A nanobody against the periplasmic mercury transport protein, one replacement at a time

The starting design is a nanobody of 117 residues, set against the periplasmic component of a mercuric transport protein from Candidatus Thioglobus sp. The target sequence may represent just one domain of that protein. Nothing here is measured in the laboratory: all structures and binding effects are computational predictions.

Target sequence: MLCMMLLVGGSAVALEKLKMVSLAVPTMNCAMCPITVSKSLMNIPGVQIVDAQLEEGIVQVSFNDQVTGIDAMTYATKMAGYPSYLIKE

Starting nanobody sequence: QVQLQESGGGLVQAGGSLRLSCKASGITISSYLMTWYRQAPGKERELVALISTSGKTYTVDSVKGRFTISRDNVQNTVYLEMNNLKPEDTAVYYCNAIRPGYGLDYWGQGTQVTVSS

In silico complex, binder last:
């Protein structure tokens, strides 16, 4: 089966804006906390990859900035019980 | 018993510098994520900077380039070096220690920083 749909759609994917940000989530103090935080972010349409780094106190998020943004992410983690803050490396 | 003791706050003119210290006892800070927060009157407590267990540092945009967090594991002390201070930096500054994965969370009592124009 030829991946014709992917090739045509592949050009469209290359036009999408994918952005990566880091959020500080210092209240992730338990072993299961990163799972809860990651799930809250993955539920947001437009979020594609979440890497919660418990030992670093941060979460890295890859997302389509035409679909969602930082405010939605920090709101989602706050509502899950884990306030987060946008940081720069 | 665990104690975090902040010091180094005070009154300083705009453009000046201060170094805050957070001396820990009852814990070894090398296993802790260490954070500085601040709270101005009538405002919510906000994150200023953190230093991870691996020693990586992160600062919020509003103080980036002006504030630097560091730690000295031998002295069991965390520092916040504050340069080019502005009146909007006026707040009580709190030291916080979290041991990732253990549910441990400790706070200091805070130190006042006042920046006059």
């Amino acid at each position: 089966m030829l991946c014709m749909m992917l090739l045509v759609g592949g050009s469209a994917v290359a036009l999408e804006k994918l952005k990566m940000v880091s959020l500080a989530v210092p209240t992730m103090n338990c072993a299961m906390c990163p799972i809860t935080v990651s799930k809250s972010l993955m539920n947001i349409p437009g979020v594609q990859i979440v890497d919660a780094q418990l030992e670093e106190g941060i979460v890295q998020v890859s997302f389509n900035d035409q679909v969602t943004g930082i405010d939605a992410m920090t709101y989602a983690t706050k509502m899950a019980g884990y306030p987060s803050y946008l940081i720069k490396e | 018993q665990v104690q975090l003791q902040e010091s180094g706050g005070g009154l300083v003119q705009a453009g000046g510098s201060l170094r805050l210290s957070c001396k820990a006892s009852g814990i070894t800070i090398s296993s802790y994520l260490m954070t500085w927060y601040r709270q101005a009157p009538g405002k919510e407590r906000e994150l200023v900077a953190l230093i991870s267990t691996s020693g990586k540092t992160y600062t919020v945009d509003s103080v980036k380039g002006r504030f630097t967090i560091s730690r000295d594991n031998v002295q069991n002390t965390v520092y916040l070096e504050m340069n080019n201070l502005k009146p909007e930096d006026t707040a009580v500054y709190y030291c916080n220690a979290i041991r990732p994965g253990y549910g441990l969370d400790y706070w200091g009592q805070g130190t006042q920083v006042t920046v006059s124009s």

Residues are numbered sequentially along each chain, without an antibody numbering scheme. In the binder's CDR2, Ser52 and Ser54 hydrogen bond to target Glu56, Thr53 bonds to the backbone of target Glu55, and Tyr58 rests against target Ile58 and Ile87. In CDR3, Ile98 lies against target Pro26 and Asn29, Pro100 meets target Leu54 and Glu55, and Gly101, Tyr102 and Gly103 make backbone-to-backbone hydrogen bonds with target Asn29. The framework also takes part, with Leu47 against target Pro26 and Tyr85, and Asp61 and Lys64 beside target Lys88.

The first replacement, L33I in CDR1, seems to help predicted binding. Binder Leu33 only grazes target Pro26, Glu56 and Gly57, whereas isoleucine settles against Glu56. Elsewhere, binder Tyr37 meets target Pro26, and binder Asp61 forms a salt bridge with target Lys88. Isoleucine is the same size as leucine but branches nearer the backbone, so the gain probably comes from shape. This becomes the best design so far.

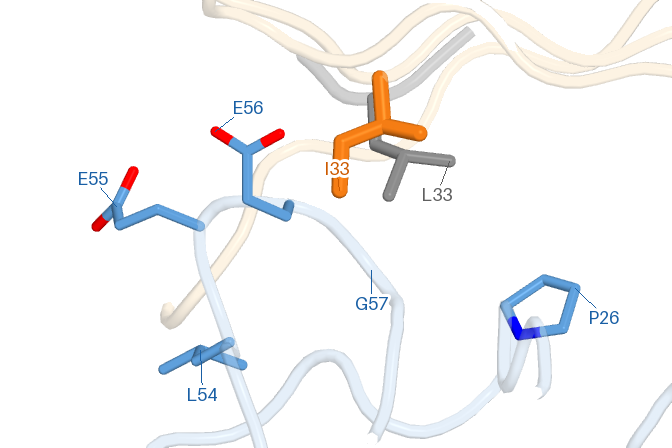
L33I near target Pro26, Leu54, Glu55, Glu56 and Gly57, with the old side chain gray, the new one orange and target residues blue. Dashes in these pictures mark polar contacts in a single prediction; the description keeps to bonds found in a majority of the models.

With L104I in CDR3, the binder is predicted to outbind the best design so far. Both the old and the new side chain merely brush target Asn29, so the contacts do not explain the gain. An effect on the shape of the loop is one possibility. Ile104 is carried forward alongside Ile33.

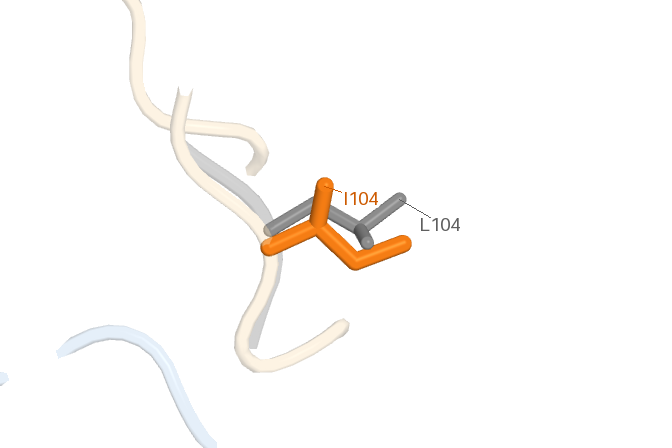
L104I, with no target residue near enough to be drawn.

The computed effect of I98V, also in CDR3, is roughly neutral. In this comparison binder Ile98 lies against target Pro26, while the shorter valine lies against Asn29. Binder Tyr37 picks up target Tyr85, and binder Leu47 picks up target Ala24. Valine is still branched and nonpolar, and it appears to trade one set of contacts for another of similar worth. Ile98 stays.

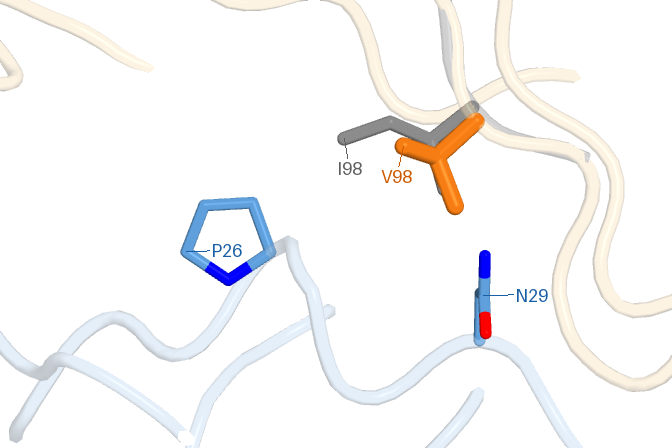
I98V beside target Pro26 and Asn29.

One would expect the design with T57A in CDR2 to bind more tightly than the best design so far. Threonine and alanine alike have only glancing contact with target Lys88 and Glu89, and the salt bridge from binder Asp61 to target Lys88 disappears. These contacts offer no reason for the gain, though they suggest that this salt bridge is dispensable. Ala57 joins the two isoleucine replacements.

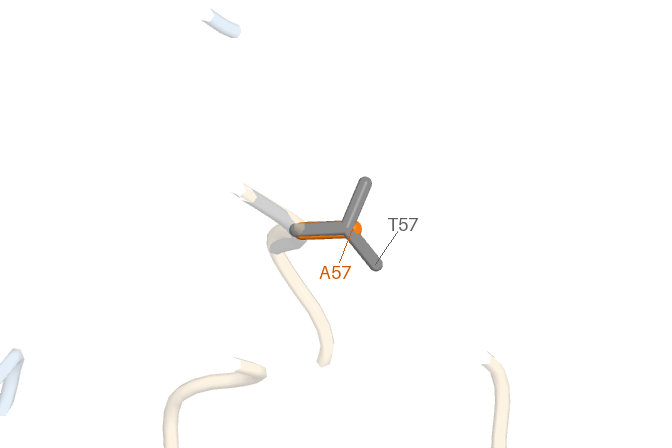
T57A, with no target residue within drawing range.

P100V in CDR3 seems to hurt binding in the prediction. Valine touches target Leu54 and Glu55 just as proline does. The design even gains a hydrogen bond from binder Tyr58 to target Glu56, and contact between binder Ile98 and target Asn29. Since the contacts do not account for the loss, a plausible inference is that proline's ring holds the loop in a useful shape. Pro100 is retained.

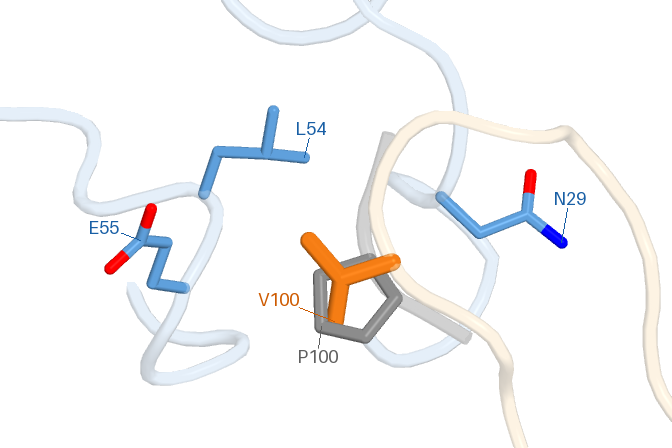
P100V with target Asn29, Leu54 and Glu55.

With Y58R in place in CDR2, the modelled binder appears to outperform the best design so far. Binder Tyr58 rests against target Ile58, Ile87 and Glu89. Arginine keeps these contacts and adds salt bridges to target Glu56 and Glu89. It seems well suited to this mixed patch, having a long hydrocarbon stem for the isoleucines and a positive tip for the glutamates.

The surrounding interface shifts too. Binder Leu50 meets target Gly57, binder Val60 meets target Tyr85, and the backbone of binder Asp61 bonds to that of target Leu86, while binder Ile33 draws back from target Glu56. Arg58 is carried forward with Ile33, Ala57 and Ile104.

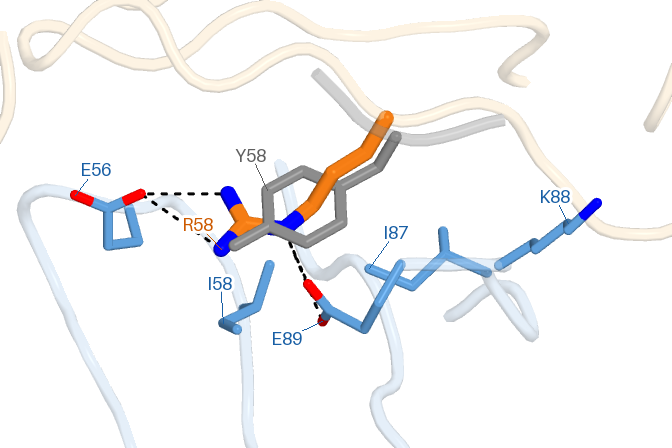
Y58R among target Glu56, Ile58, Ile87, Lys88 and Glu89.

The predicted effect of T35S in CDR1 is detrimental. Binder Thr35 lightly touches target Pro26, and serine has no lasting contact with the target. Serine keeps the hydroxyl but lacks the methyl group, which may help fill the space beside the proline or support neighboring binder side chains. Thr35 stays.

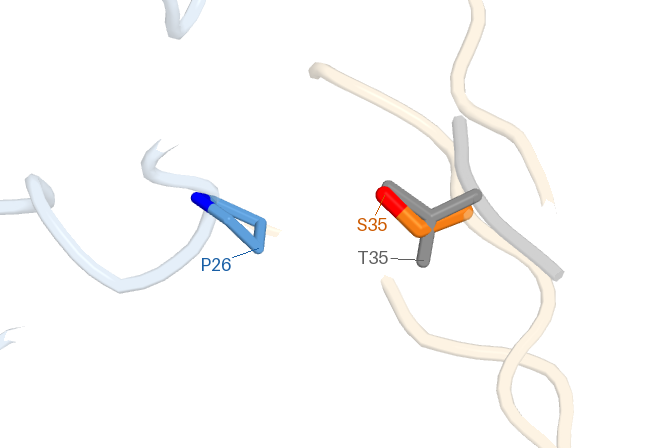
T35S next to target Pro26.

Back in CDR1, one would expect the I33R design to bind about as tightly as the best design so far. Binder Ile33 now only skims target Leu54 through Gly57. Arginine hydrogen bonds to the backbone of target Pro26, Met28 and Leu54 and lies against Gly57, and binder Arg58 presses closer to target Glu56. However, binder Asp61 loses its backbone bond and packing with target Leu86, and binder Ile98 leaves target Pro26. The gains and losses may simply cancel, and Ile33 is kept.

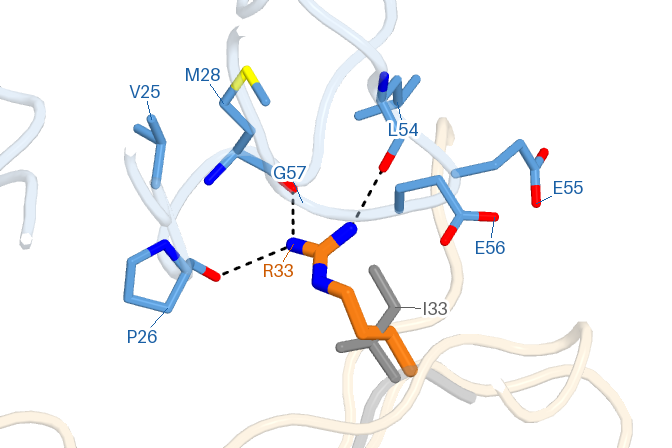
I33R with target Val25, Pro26, Met28 and Leu54 through Gly57.

S52Y in CDR2 seems to hurt predicted binding severely. Binder Ser52 sits snugly against target Glu56 and hydrogen bonds to it. With tyrosine, the complex cannot be modelled with confidence, so its new contacts are unknown. The likely difficulty is that a large ring does not fit where a small hydroxyl side chain meets the glutamate. Ser52 remains.

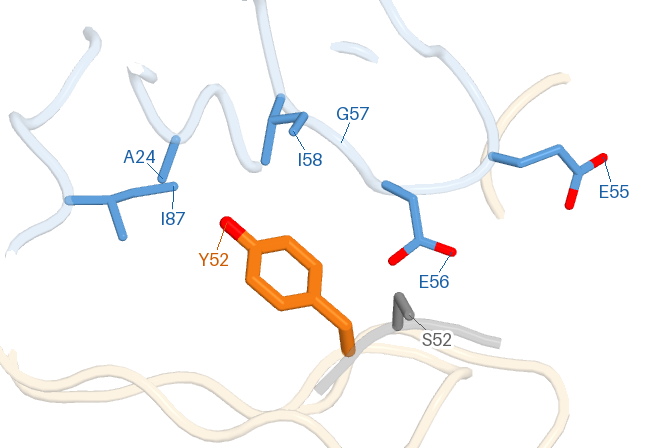
S52Y with target Ala24, Glu55 through Ile58, and Ile87.

With S54A, also in CDR2, the binder is predicted to roughly match the best design so far. Binder Ser54 hydrogen bonds to target Glu56, while alanine has no hydroxyl and only brushes it. That bond appears to add little, perhaps because binder Ser52 and Arg58 already engage the same glutamate. With nothing gained, Ser54 stays.

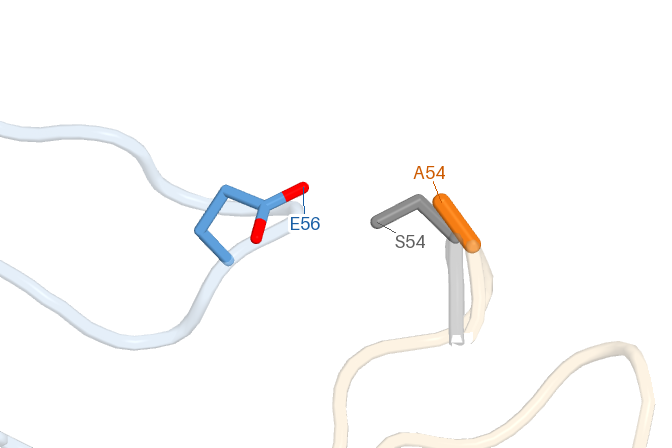
S54A beside target Glu56.

The effect of R58F in CDR2 on computed binding is unfavorable. Phenylalanine preserves the contacts with target Ile58, Ile87 and Glu89, but an uncharged ring cannot form arginine's salt bridges to Glu56 and Glu89. A salt bridge between binder Glu44 and target Lys78 also goes, as do the contacts of binder Leu50 with target Gly57 and binder Val60 with target Tyr85. As with the original tyrosine, covering the nonpolar patch seems to do only part of the job. Arg58 is retained.

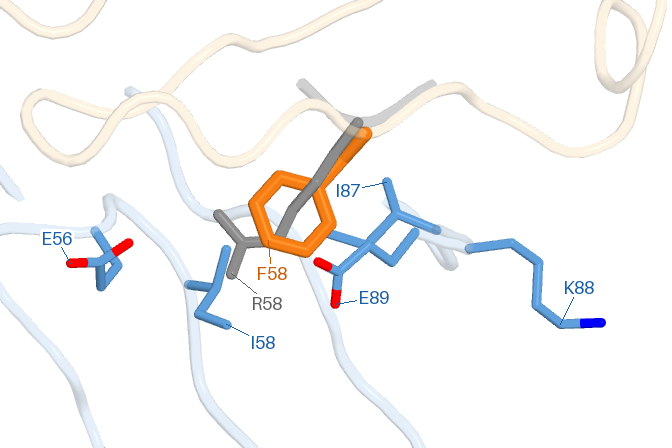
R58F among target Glu56, Ile58, Ile87, Lys88 and Glu89.

One would expect the design with G103D in CDR3 to bind more weakly than the best design so far. Aspartate keeps glycine's backbone hydrogen bond to target Asn29 and adds contact with target Cys30, so no lost contact explains the result. Glycine can adopt backbone angles that strain other residues, and the loop may depend on this freedom. The new charge could also be unwelcome. Gly103 stays.

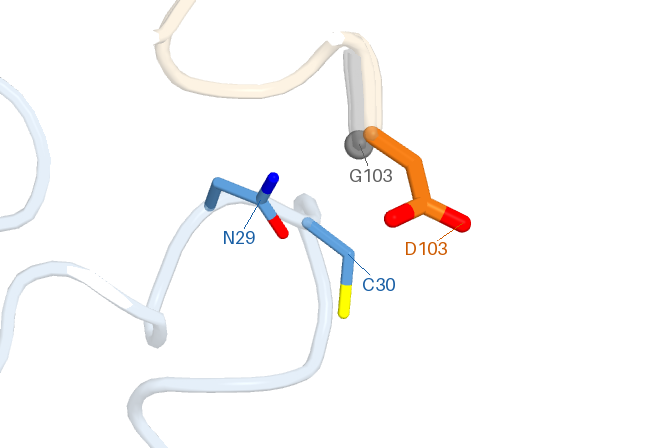
G103D beside target Asn29 and Cys30.

R58K in CDR2 seems to weaken modelled binding. Lysine keeps the positive charge and still lies along target Ile58, Ile87 and Glu89, yet the salt bridges to Glu56 and Glu89 are gone. Charge alone is apparently insufficient. Arginine's longer reach and broad, flat guanidinium group probably let it engage the glutamates where lysine's compact amine does not. Arg58 is kept.

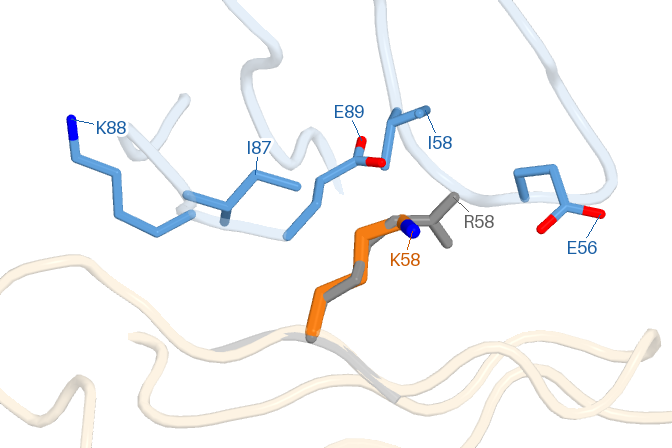
R58K among target Glu56, Ile58, Ile87, Lys88 and Glu89.

With I33H in CDR1, the binder is predicted to underperform the best design so far. Where isoleucine makes only light contact, histidine hydrogen bonds to the backbone of target Leu54 and Gly57 and rests against Glu55 and Glu56. Meanwhile, binder Pro100 loses contact with target Glu55. As with arginine at this position, new hydrogen bonds bring no net benefit, possibly because they displace neighboring contacts and require polar groups to shed water. Ile33 remains.

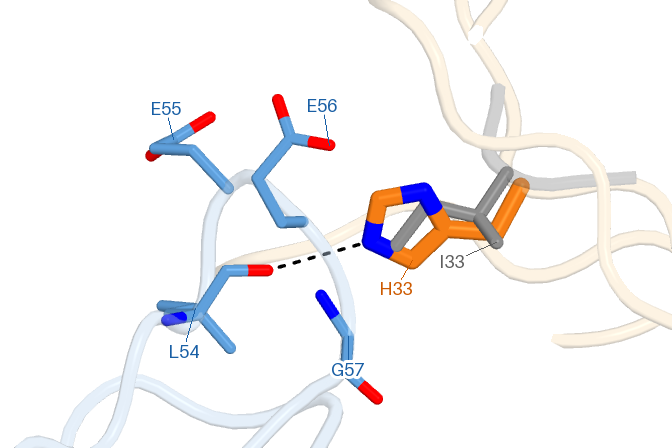
I33H alongside target Leu54, Glu55, Glu56 and Gly57.

The predicted effect of I98K in CDR3 is strongly detrimental. Lysine touches target Pro26 and Asn29, as isoleucine does in this design, but the salt bridge between binder Glu44 and target Lys78 is lost. Given that valine is tolerated here, the likely cost is placing a long, charged side chain in a nonpolar spot with no acidic partner. Ile98 stays.

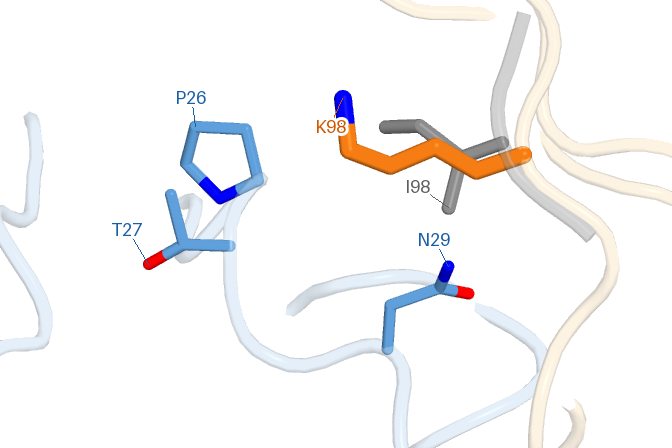
I98K near target Pro26, Thr27 and Asn29.

One would expect the design with G103L in CDR3 to bind far more weakly than the best design so far. Like aspartate, leucine keeps the backbone bond to target Asn29 and adds contact with target Cys30. Because charged and nonpolar replacements both do poorly, the simplest inference is that the side chain itself crowds the site or strains the loop. Gly103 is retained.

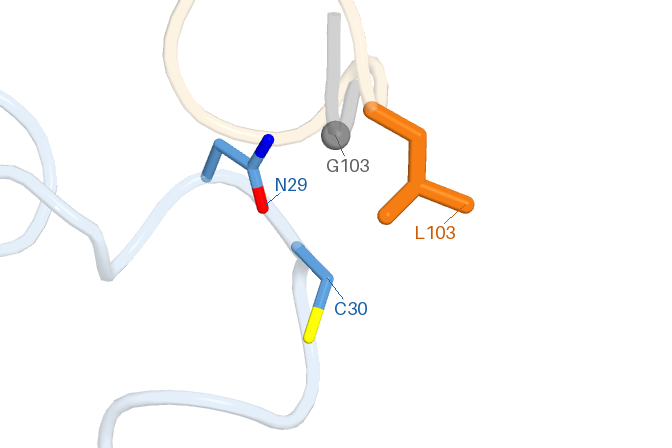
G103L beside target Asn29 and Cys30.

I104P in CDR3 seems to hurt predicted binding. Binder Ile104 grazes target Asn29, whereas proline makes no consistent target contact. The backbone bond of binder Gly101 moves from target Asn29 to Met28, binder Ile98 meets target Thr27, and binder Thr35 sits closer against target Pro26. Proline restricts the backbone, and it may shift the loop into a less favorable alignment. Ile104 stays.

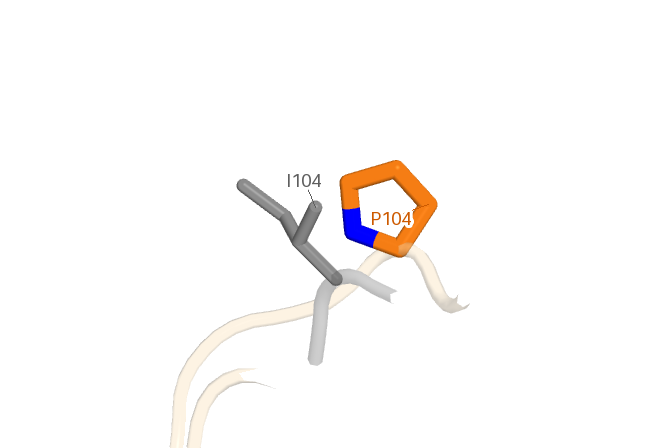
I104P, with no target residue close enough to appear.

The best design overall is L33I+T57A+Y58R+L104I. It is predicted to bind far better than the starting design, and its interface is modelled with confidence.

Final nanobody sequence: QVQLQESGGGLVQAGGSLRLSCKASGITISSYIMTWYRQAPGKERELVALISTSGKARTVDSVKGRFTISRDNVQNTVYLEMNNLKPEDTAVYYCNAIRPGYGIDYWGQGTQVTVSS

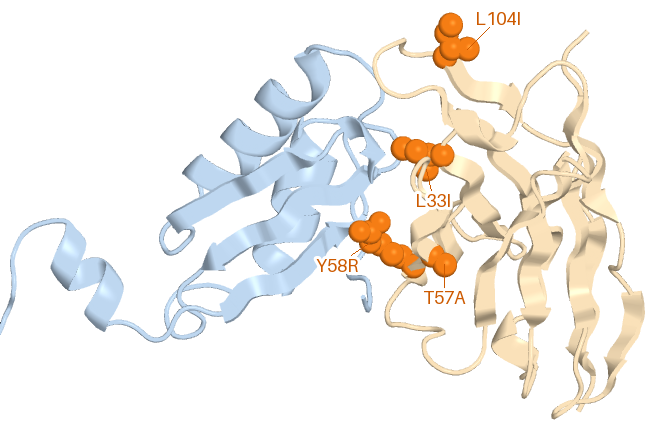
The whole final complex, with the target pale blue, the binder pale orange and the side chains that differ from the start shown as orange spheres.

For this target, the predictions favor a CDR2 that engages the acidic residues while covering the nonpolar patch beside them. Arginine at binder position 58 does both, pairing with target Glu56 and Glu89 and lying across target Ile58 and Ile87. Tyrosine, phenylalanine and lysine all fall short. Position 52 favors the small serine against target Glu56 over a bulky ring, position 54 accepts serine or alanine, and position 57 does better with alanine than threonine.

In CDR3, the predictions favor preserving the backbone bonds from binder residues 101 to 103 to target Asn29, with proline at 100, glycine at 103 and isoleucine at 104. Position 98 suits a branched nonpolar residue, isoleucine or valine, near target Pro26 and Asn29. In CDR1, threonine is preferred to serine at 35, and isoleucine serves well at 33, where arginine only matches it. The framework completes the modelled interface, with binder Tyr37, Leu47 and Val60 around target Pro26 and Tyr85, binder Asp61 and Lys64 along target Leu86 and Lys88, and binder Glu44 paired with target Lys78.

The replacements to avoid most, by these predictions, are tyrosine at 52, lysine at 98 and leucine at 103. Aspartate at 103, valine at 100, proline at 104 and histidine at 33 are also disfavored even though each brings new contacts, which suggests that extra contacts help only when the rest of the interface and the loop shapes can accommodate them.